The starting design was a 65-residue minibinder against an SRPBCC family protein from Microbacteriaceae, with its small β-sheet lying across a target helix and one strand paired with a target strand.

Target sequence: MPKSAPSDRPSRHTVLRSYAGEIHAEPGAVYAAIKRRLTPPDPDVTRFTADDAERLLVVQGGWWYRGEYRVLPVDGGSRIEHELLNVAGPLHFLGGFAARASVRQSAHVFGRLLTELAAELEA

Starting design: MEKIKEFAKKHGYKLLEVEEDEEQEIYTYYDPKRDKEVIFIYIYKPSGKLEAVSDLEFADEFLRL

Computed backbone of the complex, before any changes:
């Protein structure tokens, strides 16, 4: 049985980056599109949880990586919030060090996500 | 980008780096008051602009400009 990601953050965590952006599309459609893009091809390697009621998506690896996406309604569209976390337990600081490349790429990853969602969903 | 520069000046952020490609511009600033980086993303699209910021504390202020 594939394992889901924990809905709550592990007690030991560090927020490495947070992003917010907005697109002009309905929150349910935005959430569904992000959910489809994040569903892992191999659930045994990458844990995934979708909390549809809260429009929260969680992706978590086996070591340090946790990614969270939230979709919120705003006037005229949707707010997308993304947080990248280090959730390594033992030797937590090594997780932070290992995450440096992901941190450097995170702005580009978020920007591309917004570009693709806007292209798919905005009128 | 005038909006990003005006916002950074208002909050006292210091520019560290600008990256550009065909899809987007990424501005990395430093906020000395909080000792943290603040990143702005300006995304090219035909019907206007699409923006993001790496600062949830001031995201509403920036995104609603």

All structures here were predicted, and each outcome came from comparing computed interfaces, not from measurement.

On the helix side, the binder's I26, I41, I43, L50 and A52 covered the target's A107 to L114. The binder's V53 made a backbone hydrogen bond with target A20, while its L56 and L63 rested on the target's sheet. Salt bridges joined binder E37, K45 and D60 to target R17, E122 and R79, respectively. Each step below was compared with the parent sequence, the best design up to that point, and all substitutions were in the binder.

In step 1, K45F+L50A+A52M was predicted to impair binding severely. F45 traded the salt bridge with target E122 for contact with T115 and A118, and A50 no longer reached I23 or L114. Where alanine had rested on target F110, M52 also pressed against Y19, G111 and L114. The added bulk may have crowded the helix, though the two losses could matter as much.

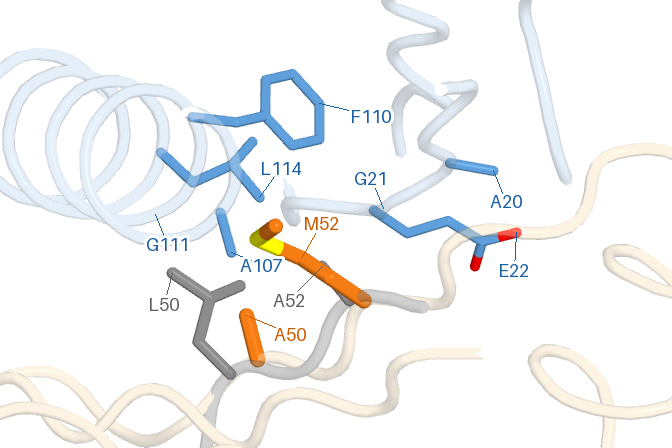
A52M and L50A near target E22, F110, G111 and L114, with old side chains in gray, new ones in orange and target residues in blue. The close-ups each come from a single predicted structure, whose polar contacts are dashed; the discussion ignores those that don't recur across predictions.

Step 2, I26T+E51M+A52Q, came out behind in the prediction. T26 gave up isoleucine's contact with target A107 and H108, Q52 lost F110, and M51 only grazed the target, as glutamate had. Polar side chains probably suited the two nonpolar contact sites poorly.

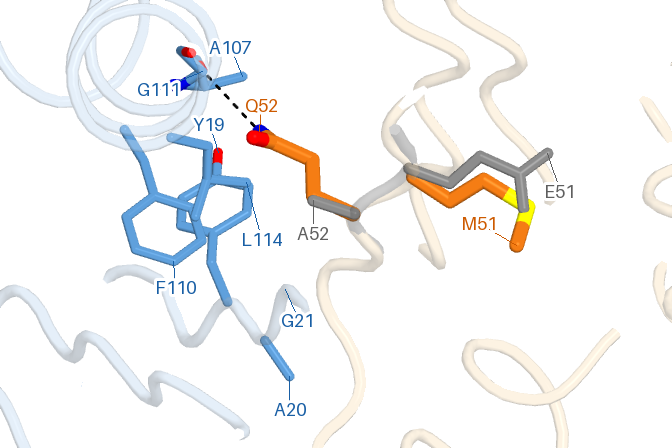
E51M and A52Q beside target Y19, A20, G21 and F110.

With I39A+L56F in step 3, predicted affinity decreased sharply. Alanine was too short to lie against target R17 as I39 had. F56 kept leucine's partners and added Y19, so either the gap at 39 or an awkward fit of the ring could have been responsible.

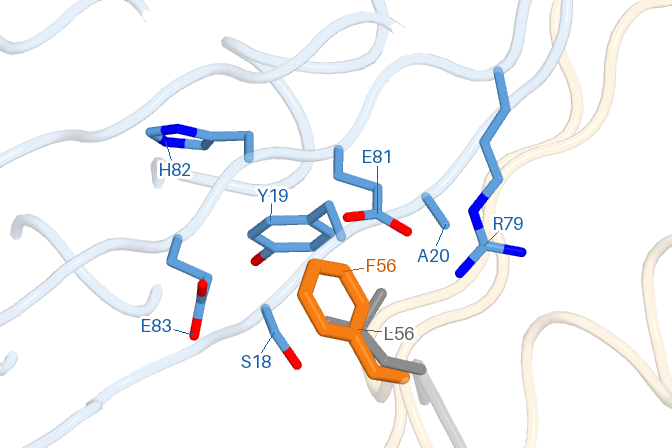
L56F among target S18, Y19, A20, E81 and E83.

Predicted binding was also weaker for step 4, Q24A+I41V+I43D. A24 lost an already faint contact, and V41 held target A107 but not Y19. D43 hydrogen-bonded to target T115 but left L114, and a carboxylate beside that greasy surface was probably costly to strip of water.

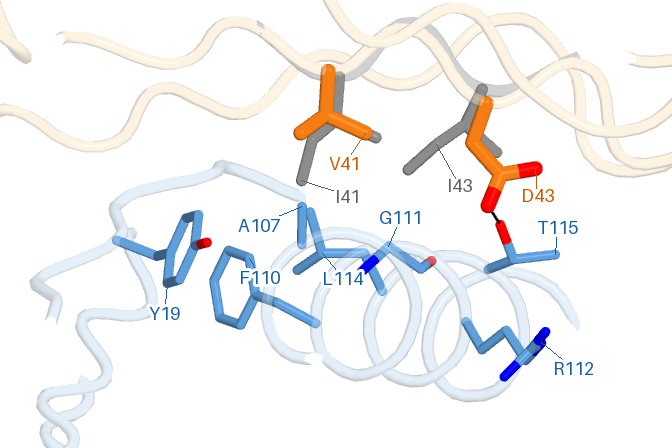
I43D and I41V with target Y19, A107, G111, L114 and T115.

L50M+A59S, step 5, was computed to be unfavorable. M50 stayed on target L114 but shifted from I23 to A118, and S59 gained a hydrogen bond to R79. Branched leucine may have fitted better than flexible methionine, though the contacts offered no clear explanation.

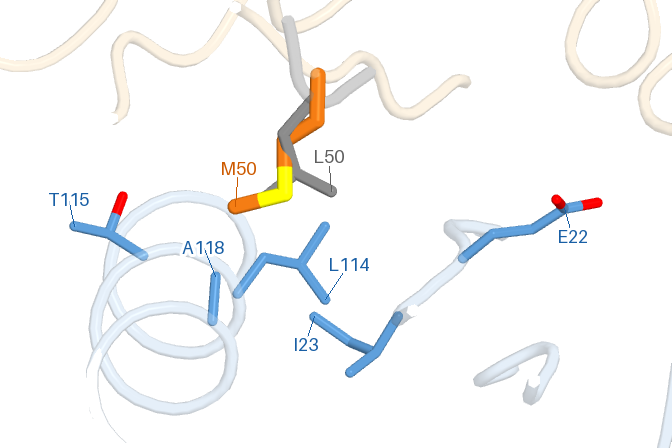
L50M near target I23, L114 and A118.

Step 6, E37D+D60N, left predicted binding essentially unchanged, and the parent sequence stayed. The shorter D37 still formed a salt bridge with target R17, while N60 replaced the salt bridge to R79 with a hydrogen bond. A neutral acceptor therefore seemed sufficient at 60.

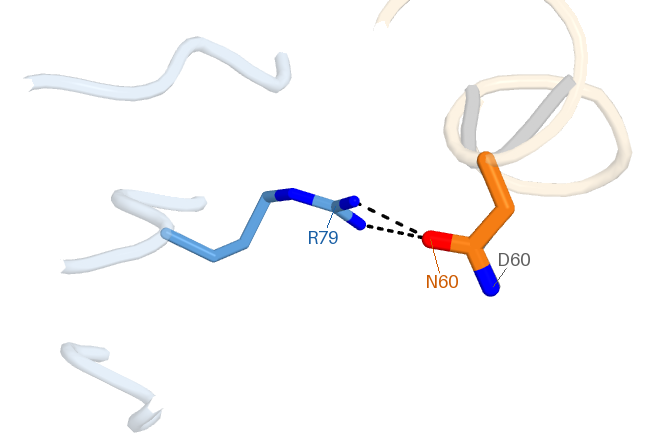
D60N beside target R79.

In step 7, E19A+E37R+I43F lowered predicted affinity. A19 dropped the hydrogen bond to target H108, and F43 touched the same G111 and L114 as isoleucine. R37 put a positive charge next to target R17, a plausible penalty despite a new salt bridge between binder E23 and target R112.

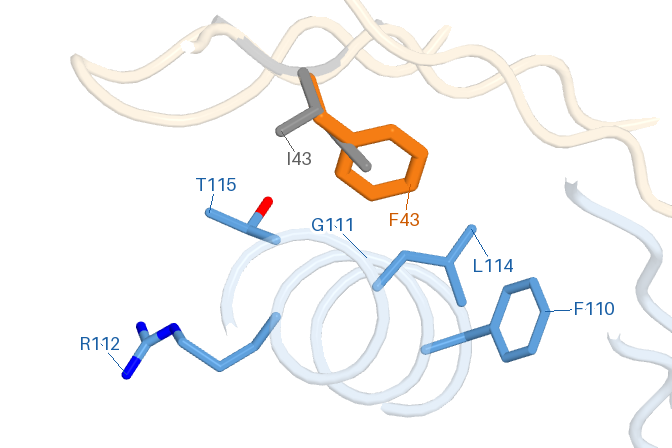
I43F against target G111, L114 and T115.

I41M+L56Q+D60R came out far behind in the prediction in step 8. M41 kept target Y19 and A107. Q56 hydrogen-bonded to the Y19 backbone but lost A20 and E83, and R60 gave up the salt bridge, barely reaching R79. Charge reversal and poorer coverage of the sheet were both likely contributors.

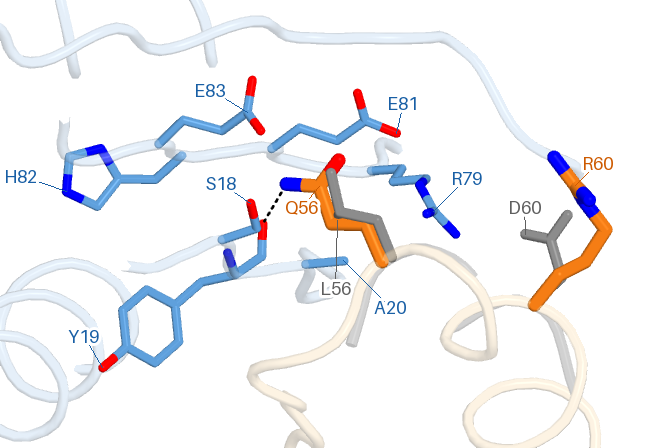
L56Q and D60R near target Y19, A20, R79 and E83.

Step 9, V53I+L63F, was predicted to improve binding and became the parent sequence. I53 preserved the backbone bond to target A20, and F63 lay on the same A20, G21, E22 and R79 as leucine. A flat ring may have better covered the surface left open by small alanine and glycine residues, although the two substitutions were not separated.

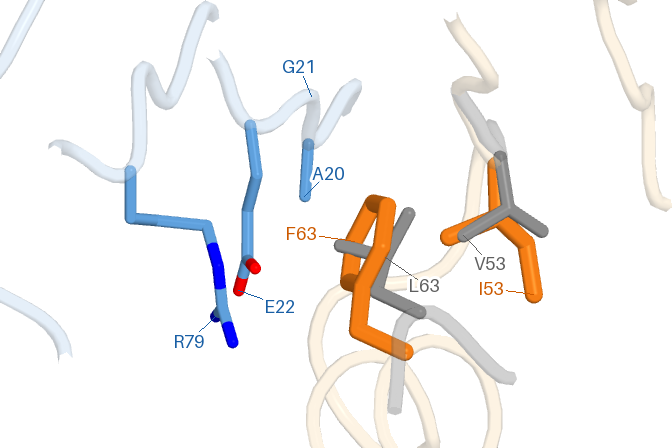
L63F and V53I over target A20, G21, E22 and R79.

Predicted affinity increased with Q24Y+K49P+E51Y in step 10, and all three were carried forward. Glutamine had only brushed the helix, whereas Y24 lay across target H108, G111 and R112 and hydrogen-bonded to H108. Y51 extended the strand pairing with a backbone bond to target E22, perhaps because tyrosine favors β-structure. Position 49 had no lasting contact before or after.

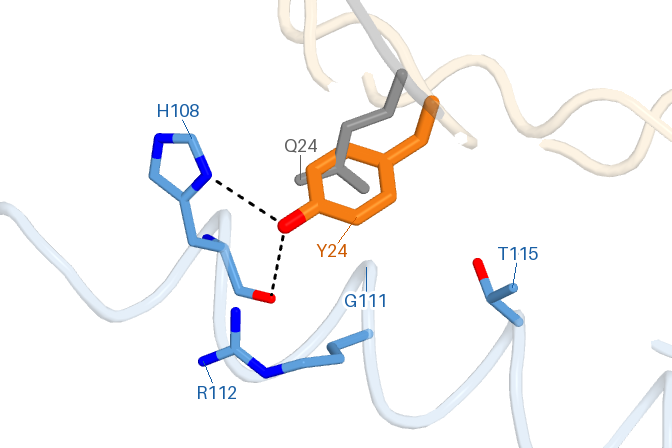
Q24Y alongside target H108, G111 and R112.

Step 11, E37L+Y51D, gave weaker predicted binding. L37 could not form the salt bridge with target R17, and D51 lost the backbone bond to E22. Aspartate is a poor strand former, which may explain how a side-chain change undid a main-chain contact.

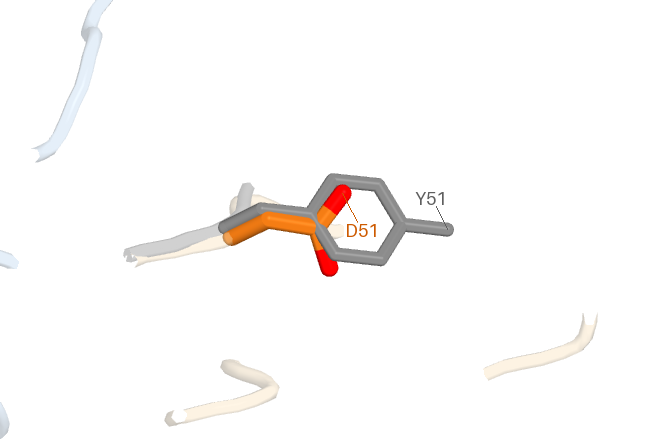
Y51D, with no target residue close enough to be drawn.

In step 12, Y24K+I39Y+F63W was computed to be unfavorable. K24 retained only its contact with target H108. Y39 added a hydrogen bond to R17, and W63 gained one to E22 but left R79. Binder Y51 also lost its backbone pairing, so the new hydrogen bonds apparently did not repay these losses.

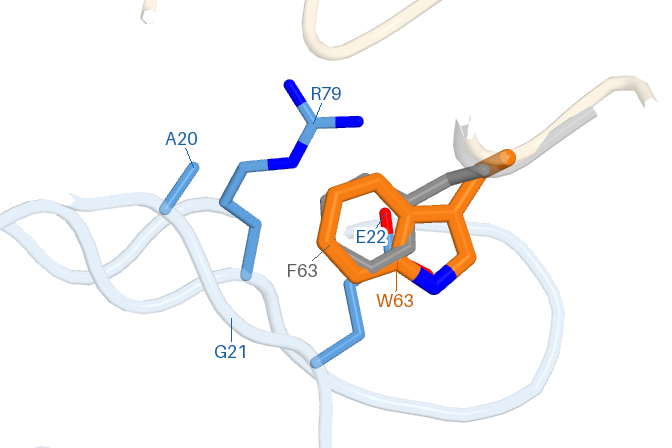
F63W near target A20, G21, E22 and R79.

For Y24Q+A52Y, step 13, predicted affinity fell steeply. Q24 scarcely reached target H108. Y52 spread from F110 to Y19, A107, G111 and L114 and hydrogen-bonded to the helix backbone, yet binder E19, E23 and I26 each lost a helix contact. The ring may have acted as a wedge, compounding the removal of Y24.

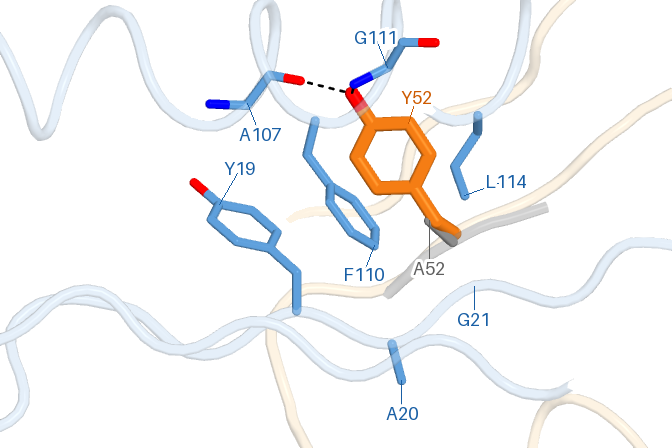
A52Y among target Y19, A107, F110, G111 and L114.

E19N+I43L made no appreciable difference to predicted binding in step 14 and was not kept. L43 covered target L114 and T115 as isoleucine had. N19 lost the hydrogen bond to H108, suggesting that this bond was dispensable.

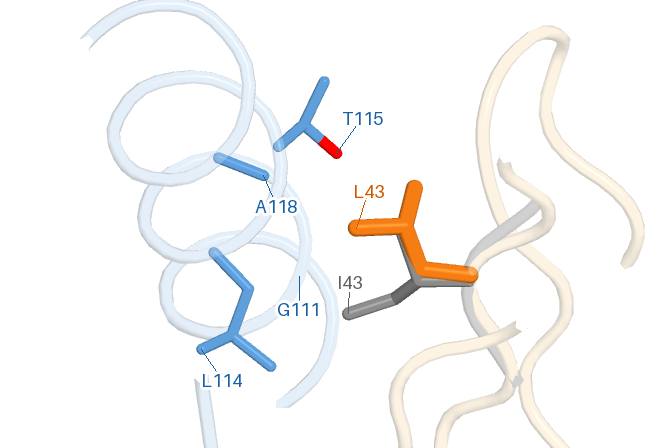
I43L beside target L114 and T115.

Step 15, A52M+I53V+S54M, was predicted to impair binding greatly. V53 kept the backbone bond to target A20, M54 reached R17 as well as Y19, and M52 added Y19, A107 and L114 to F110. Meanwhile, binder Y24 stopped lying against the helix, again suggesting that bulk at 52 displaced its neighbors.

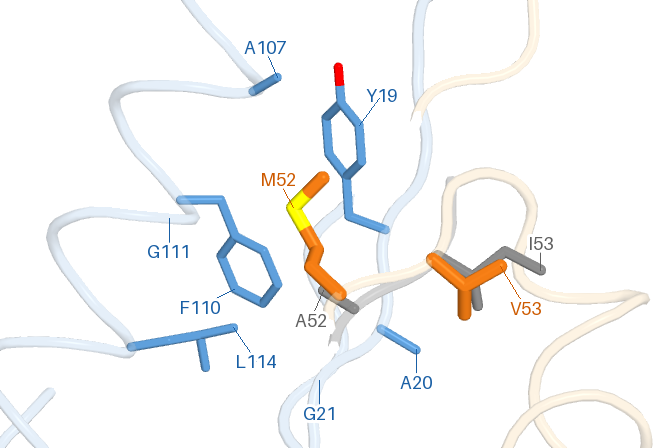
A52M and I53V near target Y19, A20, F110 and L114.

With E23D+I43V+L65F in step 16, predicted binding was stronger, and all three were retained. D23 still touched target T115, V43 still covered L114 and T115, and position 65 remained without a stable contact. Shorter side chains may have let the helix sit closer, but the contacts did not account for the gain.

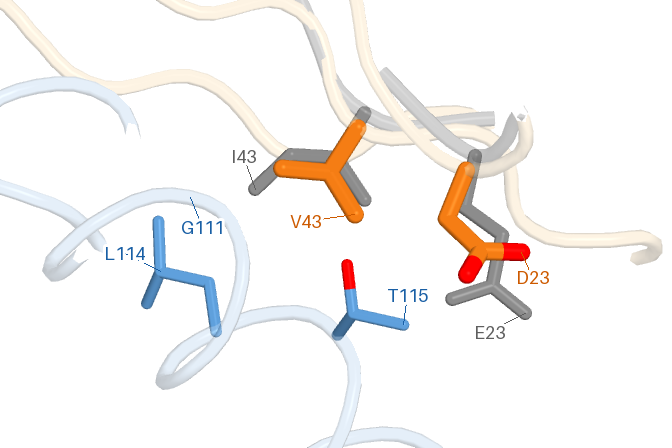
I43V and E23D near target G111, L114 and T115.

The best design overall was thus E23D+Q24Y+I43V+K49P+E51Y+V53I+L63F+L65F. It came out far ahead of the start in the prediction, with a confidently modelled interface.

Final design: MEKIKEFAKKHGYKLLEVEEDEDYEIYTYYDPKRDKEVIFIYVYKPSGPLYAISDLEFADEFFRF

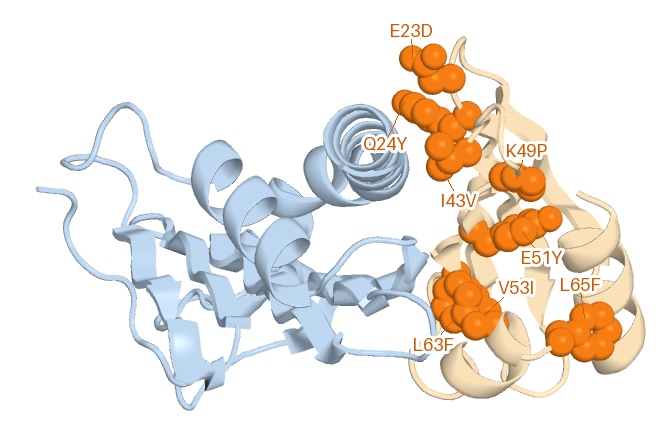
The final complex, with the target in pale blue, the binder in pale orange and side chains that differ from the start as orange spheres.

Because substitutions always came in groups, the preferences at single positions remained inferences. Against the target helix, the predictions favored tyrosine at binder position 24, over H108, G111 and R112, and branched aliphatic residues at 26, 41, 43 and 50. They favored alanine at 52, facing F110: every design with a larger residue there fell behind, even when it touched more of the target.

Along the target's sheet, they favored strand formers at binder 51 and 53 to pair with E22 and A20, isoleucine at 39 against R17, leucine at 56, and phenylalanine at 63 over A20 and G21. Among polar contacts, they favored an acid at 37 for target R17, an acid or amide at 60 for R79, and keeping lysine at 45 for E122. The changes to avoid were bulk at 52, positive charges facing the target's R17 or R79, and shortened or polar replacements that uncovered its nonpolar surface.